Mutating a nanobody against a bacterial Nif11 domain-containing protein

The target is a bacterial Nif11 domain-containing protein: MSTVQPKSEQLKKAVKWISEKRKENPDINLTKLVDQAGFQFDLSPKDSQFLLRLVRDDDSQNSA

The starting nanobody, numbered sequentially along its chain, is: QVQLQESGGGLVQAGGSLRLSCAASERSFLINAMGWFRQGPGKEREFAAAIRWSGGSTYYADSVKGRFTISRDNDKNTVYLQMNSLKPDDTAVYYCAAGIWFRNPDDTEEFLFLYWGQGTQVTVSS

A model of the two together, with the target as the first chain:
């Protein structure tokens, strides 16, 4: 599907989709999920890298 | 799905105070911040305040700084907005939001708000 949505809307949809997939399967591979979201939501390389960074640098992972 | 439920709106005289609450139905992966926006009559929705779940860092629009205080109760998945010294210009629908705080590679901070409440009316009479 060709998209005319602003890039932030596509990214917002991707984040929500990842959250739901993680909720359905907590053991899911997050890097693979980011790759899948990139294709499904037609994310730019920049937005895909941003999404990968969010998953790897999640603030909860840095809490003691 | 994260659902946000606001409460605490109402009618108050100028100089008065109100406390808004917003409860999130669940914690969601990557969601690490909540905040408040408002939309006055004939105006665009504008940022008012935000807070991070971890660390408790707070952020305020200049128009409310010093008068509004955002706080959180992580055990209840709830954020509060204490509004003091209210003015008629504070009259607005106040929306709770939940989303992602992040730091850009150039070290600037940003919010991406993904979930929104239905809004609660605050009316400040003169």
């Amino acid at each position: 599907m060709s998209t005319v949505q602003p890039k932030s809307e596509q990214l917002k949809k991707a984040v929500k989709w990842i959250s739901e997939k993680r909720k359905e399967n907590p053991d899911i591979n997050l890097t693979k999920l980011v790759d899948q979201a990139g294709f499904q939501f037609d994310l730019s390389p920049k937005d895909s890298q941003f999404l990968l960074r969010l998953v790897r640098d999640d603030d909860s992972q840095n809490s003691a | 799905q994260v659902q946000l439920q606001e409460s605490g709106g109402g009618l108050v005289q100028a100089g008065g105070s109100l406390r808004l609450s917003c409860a999130a139905s669940e914690r969601s992966f990557l969601i690490n911040a909540m905040g408040w926006f408002r939309q006055g009559p004939g105006k665009e929705r504008e940022f008012a305040a935000a807070i991070r779940w971890s660390g408790g860092s707070t952020y305020y629009a200049d128009s409310v700084k010093g008068r509004f205080t955002i706080s959180r109760d992580n055990d209840k998945n709830t954020v509060y907005l204490q509004m003091n010294s209210l003015k008629p210009d504070d009259t607005a629908v106040y929306y709770c939001a939940a989303g992602i705080w992040f730091r850009n590679p150039d070290d600037t901070e940003e919010f991406l708000f993904l979930y929104w409440g239905q809004g609660t009316q605050v009316t400040v009479s003169s």

All structures here are computer models, and every effect on binding is predicted from them rather than measured.

1. We begin in the binder's CDR3 with threonine in place of Leu112, and predicted affinity decreases. Leucine lies against the target's Lys12, whereas threonine meets Lys7 instead, and binder Leu30 gains a contact with target Val15. A short, polar side chain probably covers the hydrocarbon stem of Lys12 less well.

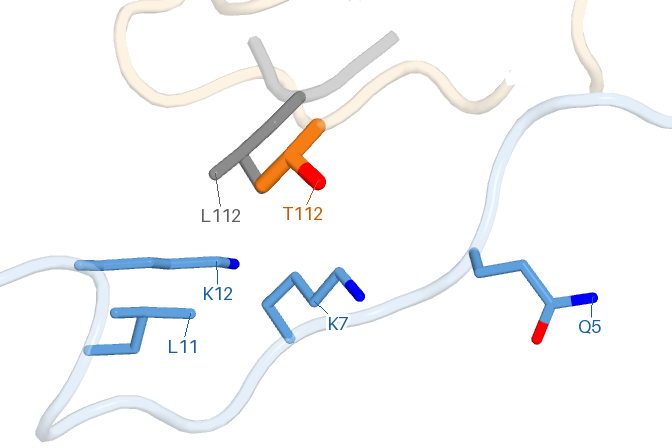
Threonine in place of Leu112, with the old side chain gray, the new one orange, and target residues including Lys7 and Lys12 blue. Each close-up shows one of several predicted models, with close polar atoms joined by dashes; the description keeps to bonds found in a majority of the models.

2. In CDR1, threonine in place of Leu30 scores below the running best, still the starting design. This leucine rests against the target's Val55 and Asp58. The variant cannot be placed reliably on the target, so lost hydrophobic contact is only a likely explanation.

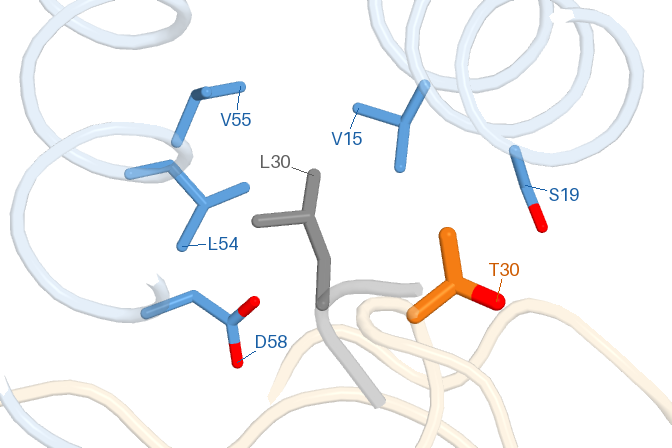
Threonine in place of binder Leu30, shown with target Val15, Leu54, Val55 and Asp58.

3. Next come aspartate in place of Gly55, in CDR2, and glutamate in place of Asn104, in CDR3. Predicted affinity is essentially unchanged. Binder position 55 makes no consistent contact either way. Glu104 turns a marginal contact with target Arg53 into a salt bridge, but the backbone of binder Arg103 loses its hydrogen bond to that same arginine. Gain and loss may cancel, and neither mutation is kept.

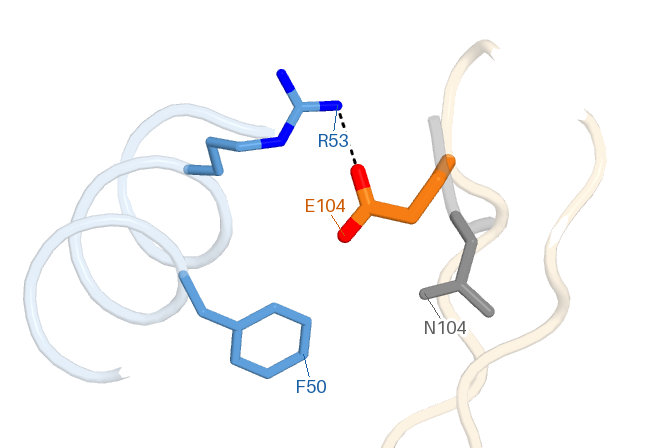
Glutamate in place of Asn104, shown with target Phe50 and Arg53.

4. Methionine in place of Phe29, in CDR1, is predicted to weaken binding. The phenylalanine sits among the target's Ile18, Ser19, Arg22, Leu30 and Val55. The new arrangement is uncertain, but a flexible chain plausibly fills this largely hydrophobic patch less well than a broad, rigid ring.

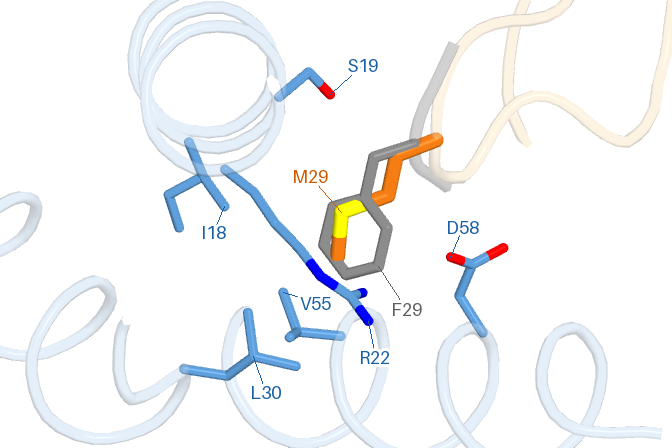
Methionine in place of Phe29, shown with target Ile18, Ser19, Arg22, Leu30 and Val55.

5. Leucine in place of Asn104 is disfavored by the calculation. Asparagine only grazes target Arg53, and the model offers no dependable contacts for leucine. A purely hydrophobic side chain may be a poor neighbor for the arginine's charged tip.

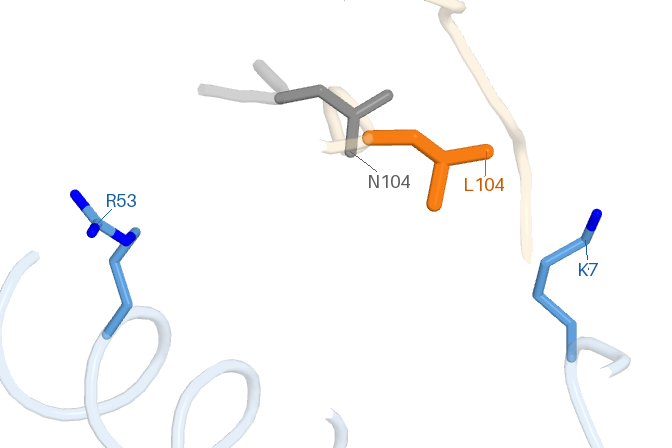
Leucine in place of Asn104, shown with target Lys7 and Arg53.

6. This variant combines isoleucine in place of both Ser28 and Phe29, phenylalanine in place of Asn32, and leucine in place of Ile100. It is predicted to bind worse. In the running best, Ser28 hydrogen-bonds to target Ser19, Phe29 occupies its patch, Asn32 has no regular partner, and Ile100 in CDR3 touches target Leu54. With no trustworthy structure for the variant and several simultaneous changes, we cannot single out a cause.

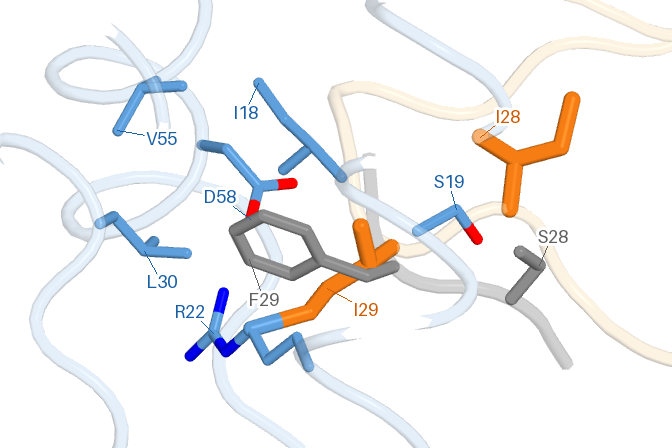
Isoleucine in place of both Phe29 and Ser28, shown with target Ile18, Ser19, Arg22 and Val55.

7. With glutamate in place of Leu114, in CDR3, predicted affinity decreases sharply. Leucine lies along the target helix at Lys12 and Val15, while its backbone hydrogen-bonds to Lys16. The nearby lysines might seem to invite an acid, yet no convincing complex emerges. The likely lesson is that this spot needs nonpolar contact with valine and the lysine stem.

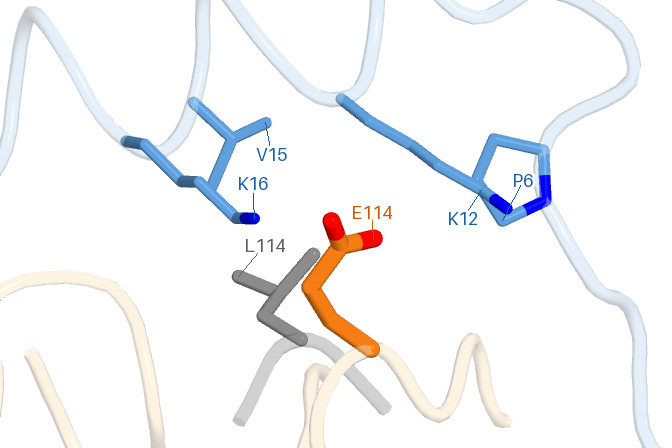
Glutamate in place of Leu114, shown with target Lys12, Val15 and Lys16.

8. Next door, isoleucine in place of Tyr115 scores below the running best. Tyrosine leans on target Lys16; where isoleucine would sit is unresolved. A flat aromatic ring may cradle the long lysine better than a compact, branched side chain does.

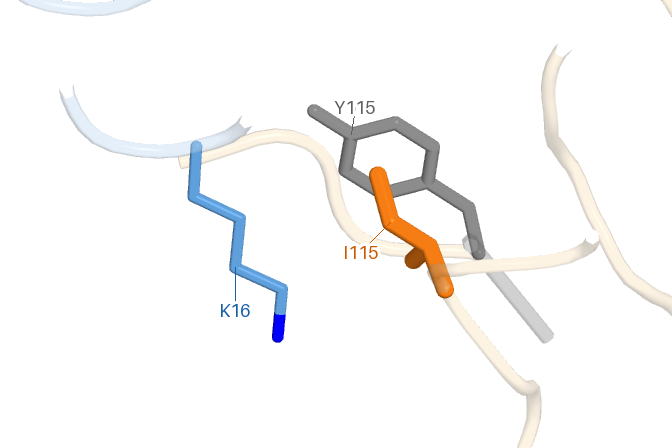
Isoleucine in place of Tyr115, shown with target Lys16.

9. Now CDR3 takes valine in place of both Ile100 and Leu112, aspartate in place of Arg103, and glutamate in place of Phe113. The combination is predicted to weaken binding. Beforehand, Ile100 and Leu112 touch target Leu54 and Lys12 respectively, Arg103's backbone bonds to target Arg53, and Phe113 has no stable contact. The variant's placement is unreliable, so smaller hydrophobic side chains and added negative charge both remain suspects.

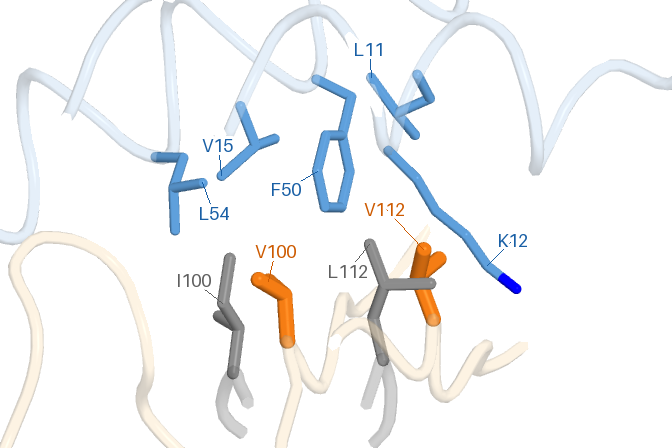
Valine in place of both Leu112 and Ile100, shown with target Lys12, Val15, Phe50 and Leu54.

10. Glutamine in place of Ser28, together with tyrosine in place of Phe102 in CDR3, scores about level with the running best. Glutamine touches target Ser19 without serine's hydrogen bond, and tyrosine keeps the ring contacts with target Phe50 and Leu54. Elsewhere, binder Leu30 leaves target Asp58, Leu112 leaves target Lys12, and Leu114 loses its backbone hydrogen bond, at no evident net cost. We keep the starting design.

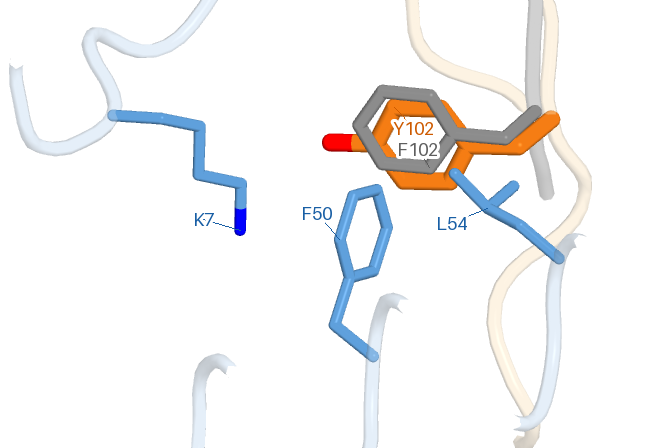
Tyrosine in place of Phe102, shown with target Lys7, Phe50 and Leu54.

11. Aspartate in place of Ser54, in CDR2, and glutamine in place of Phe113 leave predicted affinity much as it was. Neither original residue engages the target consistently, and the replacements merely skim its Gln61 and Lys12, respectively. These peripheral positions seem to tolerate polar groups, but the pair is not retained.

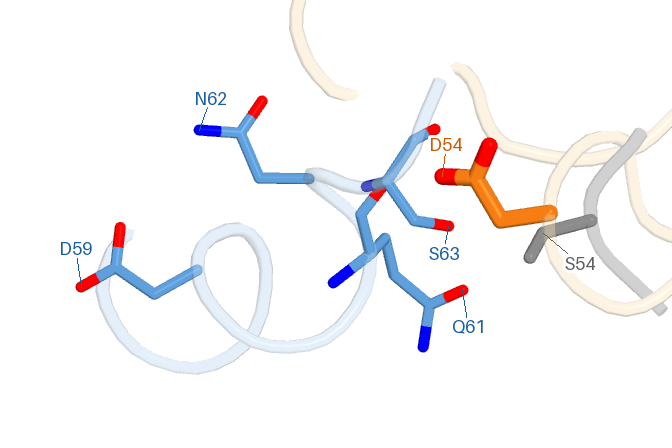
Aspartate in place of Ser54, shown with target Asp59, Gln61, Asn62 and Ser63.

12. With tyrosine in place of Phe102 and tryptophan in place of Phe113, the nanobody is predicted to bind better and becomes the running best. Tyrosine meets target Phe50 and Leu54 just as phenylalanine does, while tryptophan adds only a glancing touch on target Lys12. These contacts do not explain the gain, and neither mutation is tested alone.

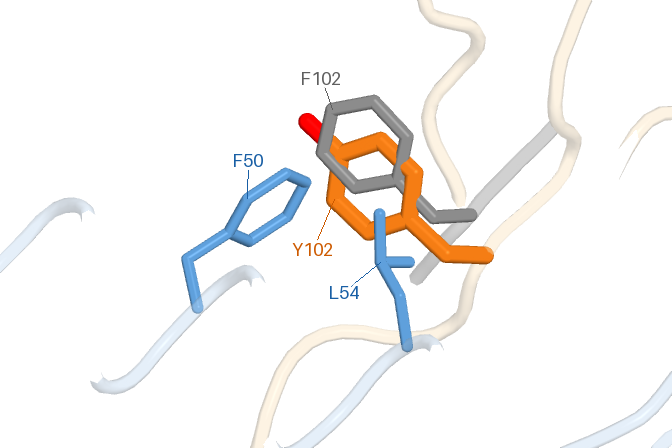
Tyrosine in place of Phe102, shown with target Phe50 and Leu54.

13. On this background, tyrosine in place of Ile100 is disfavored by the calculation. Both side chains contact target Leu54, but the neighbors change. Binder Tyr102 loses that leucine, Phe29 loses target Ile18, and binder Leu30 trades target Val55 for Val15. In this setting, the larger ring may disturb the surrounding packing.

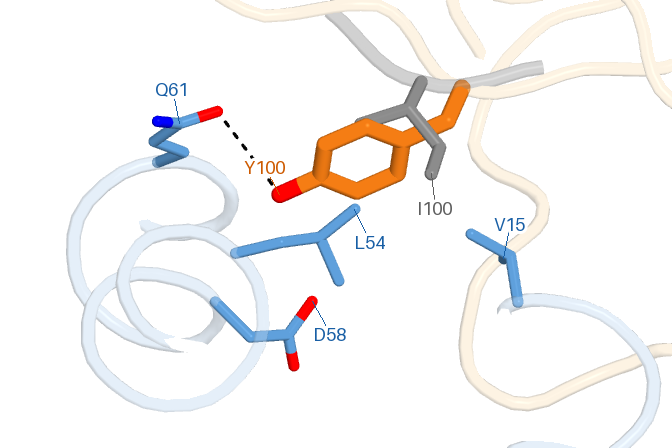
Tyrosine in place of Ile100, shown with target Val15, Leu54, Asp58 and Gln61.

14. We now combine proline in place of Ser28, tyrosine in place of Ile100, glutamate in place of Asn104, and methionine in place of Leu112. Predicted affinity increases, and all four are carried forward. Where asparagine grazes target Arg53, Glu104 forms salt bridges with Lys7 and Arg53 and touches Val4. Met112 keeps target Lys12 and also reaches Val15 and Phe50, as suits a long, flexible hydrophobic chain. Position 28 still brushes target Ser19, and position 100 still meets target Leu54. Elsewhere, binder Phe29 exchanges target Ser19 for Val55 and Asp58, binder Leu30 gains target Val15, and Pro105 loses target Arg53. No single mutation can claim the gain, but notice that Tyr100, disfavored alone, can belong to a favored combination.

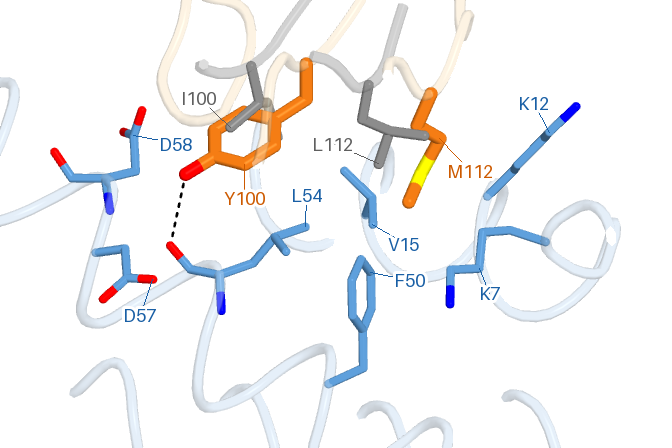
Methionine in place of Leu112 and tyrosine in place of Ile100, shown with target Lys12, Val15, Phe50 and Leu54.

15. Aspartate in place of Gly55, this time alone, scores above the running best and is kept. Neither residue holds a steady contact with the target, so direct interactions offer no explanation. An effect on loop shape or overall charge is possible, though it may depend on context, since variant 3 includes this mutation without a net benefit.

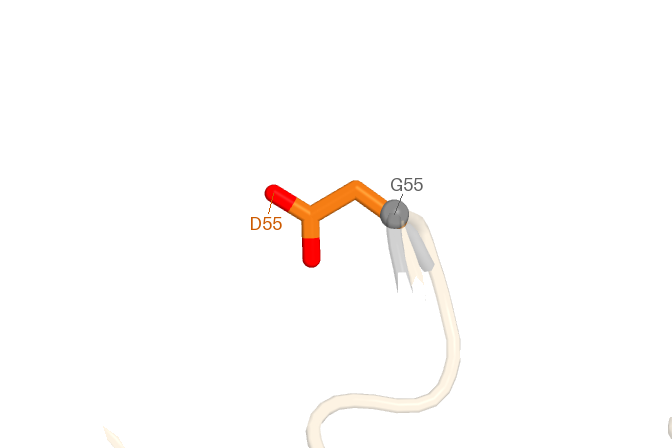
Aspartate in place of Gly55, with no target residue near enough to be drawn.

16. Valine in place of Pro28 and glycine in place of Glu104 are predicted to weaken binding greatly. Position 28 stays in faint contact with target Ser19, but glycine gives up the salt bridges to target Lys7 and Arg53, and the nanobody shifts on the target. Losing those charge pairs is the likelier cause, although the mutations are not separated.

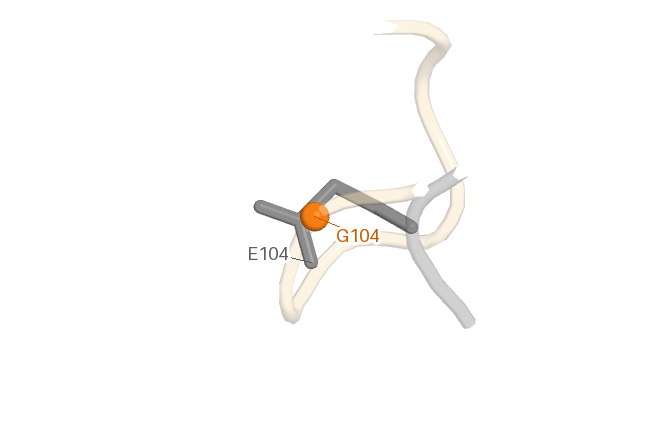
Glycine in place of Glu104, with the old binder laid onto the new pose and no target residue near enough to be drawn.

17. A variant with proline in place of Phe29, valine in place of Asn32, tyrosine in place of Phe111, and lysine in place of Tyr115 scores far below the running best. Beforehand, Phe29 fills its patch and hydrogen-bonds through its backbone to target Ser19, Asn32 bonds to target Asp59, and Phe111 and Tyr115 touch target Met1 and Lys16, respectively. The new complex is too uncertain to read. Removing the ring at position 29, losing the Asp59 bond, and setting a positive charge beside Lys16 could each contribute.

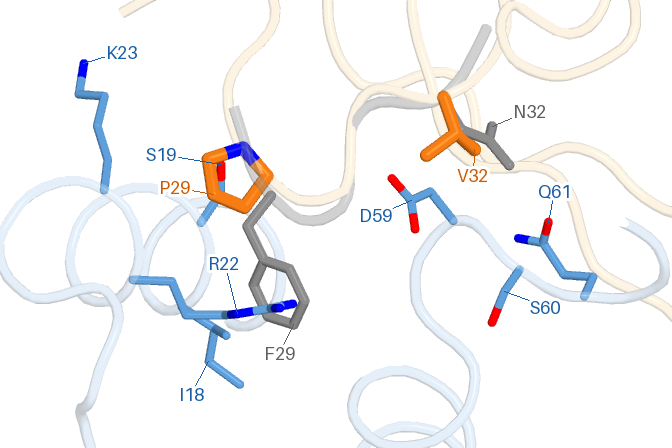
Proline in place of Phe29 and valine in place of Asn32, shown with target Ile18, Ser19, Arg22 and Asp59.

The overall best is variant 15, which has a confidently modelled interface and is predicted to bind far better than the start. It carries Pro28, Asp55, Tyr100, Tyr102, Glu104, Met112 and Trp113: QVQLQESGGGLVQAGGSLRLSCAASERPFLINAMGWFRQGPGKEREFAAAIRWSDGSTYYADSVKGRFTISRDNDKNTVYLQMNSLKPDDTAVYYCAAGYWYREPDDTEEFMWLYWGQGTQVTVSS

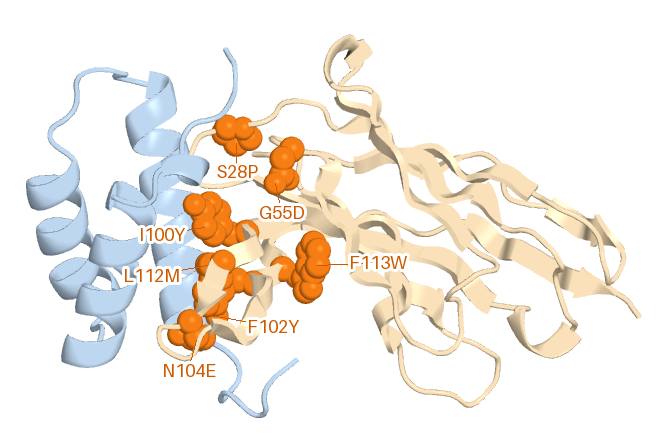
The whole final complex, with the target pale blue, the binder pale orange, and side chains that differ from the start as orange spheres.

So what does this target want? The predictions favor large nonpolar side chains against its helices. In CDR1, that means an aromatic ring at position 29 for the patch around target Ile18 and Val55, and leucine at position 30. In CDR3, it means a ring at 102 against target Phe50 and Leu54, hydrophobic chains such as Met112 and Leu114 over target Lys12 and Val15, and a ring at 115 beside target Lys16.

Around that core, they favor polar partners: Glu104 between target Lys7 and Arg53, with the final model also pairing binder Glu26 with target Lys23, and binder Asn32 and Ser54 with target Asp59. Tyr100 ends up hydrogen-bonding to target Asp57 and Ser60, but is favored only in combination. The calculations argue against small polar residues at 30 and 112, against removing the rings at 29 and 115, and against putting an acid at 114 simply because lysines are nearby.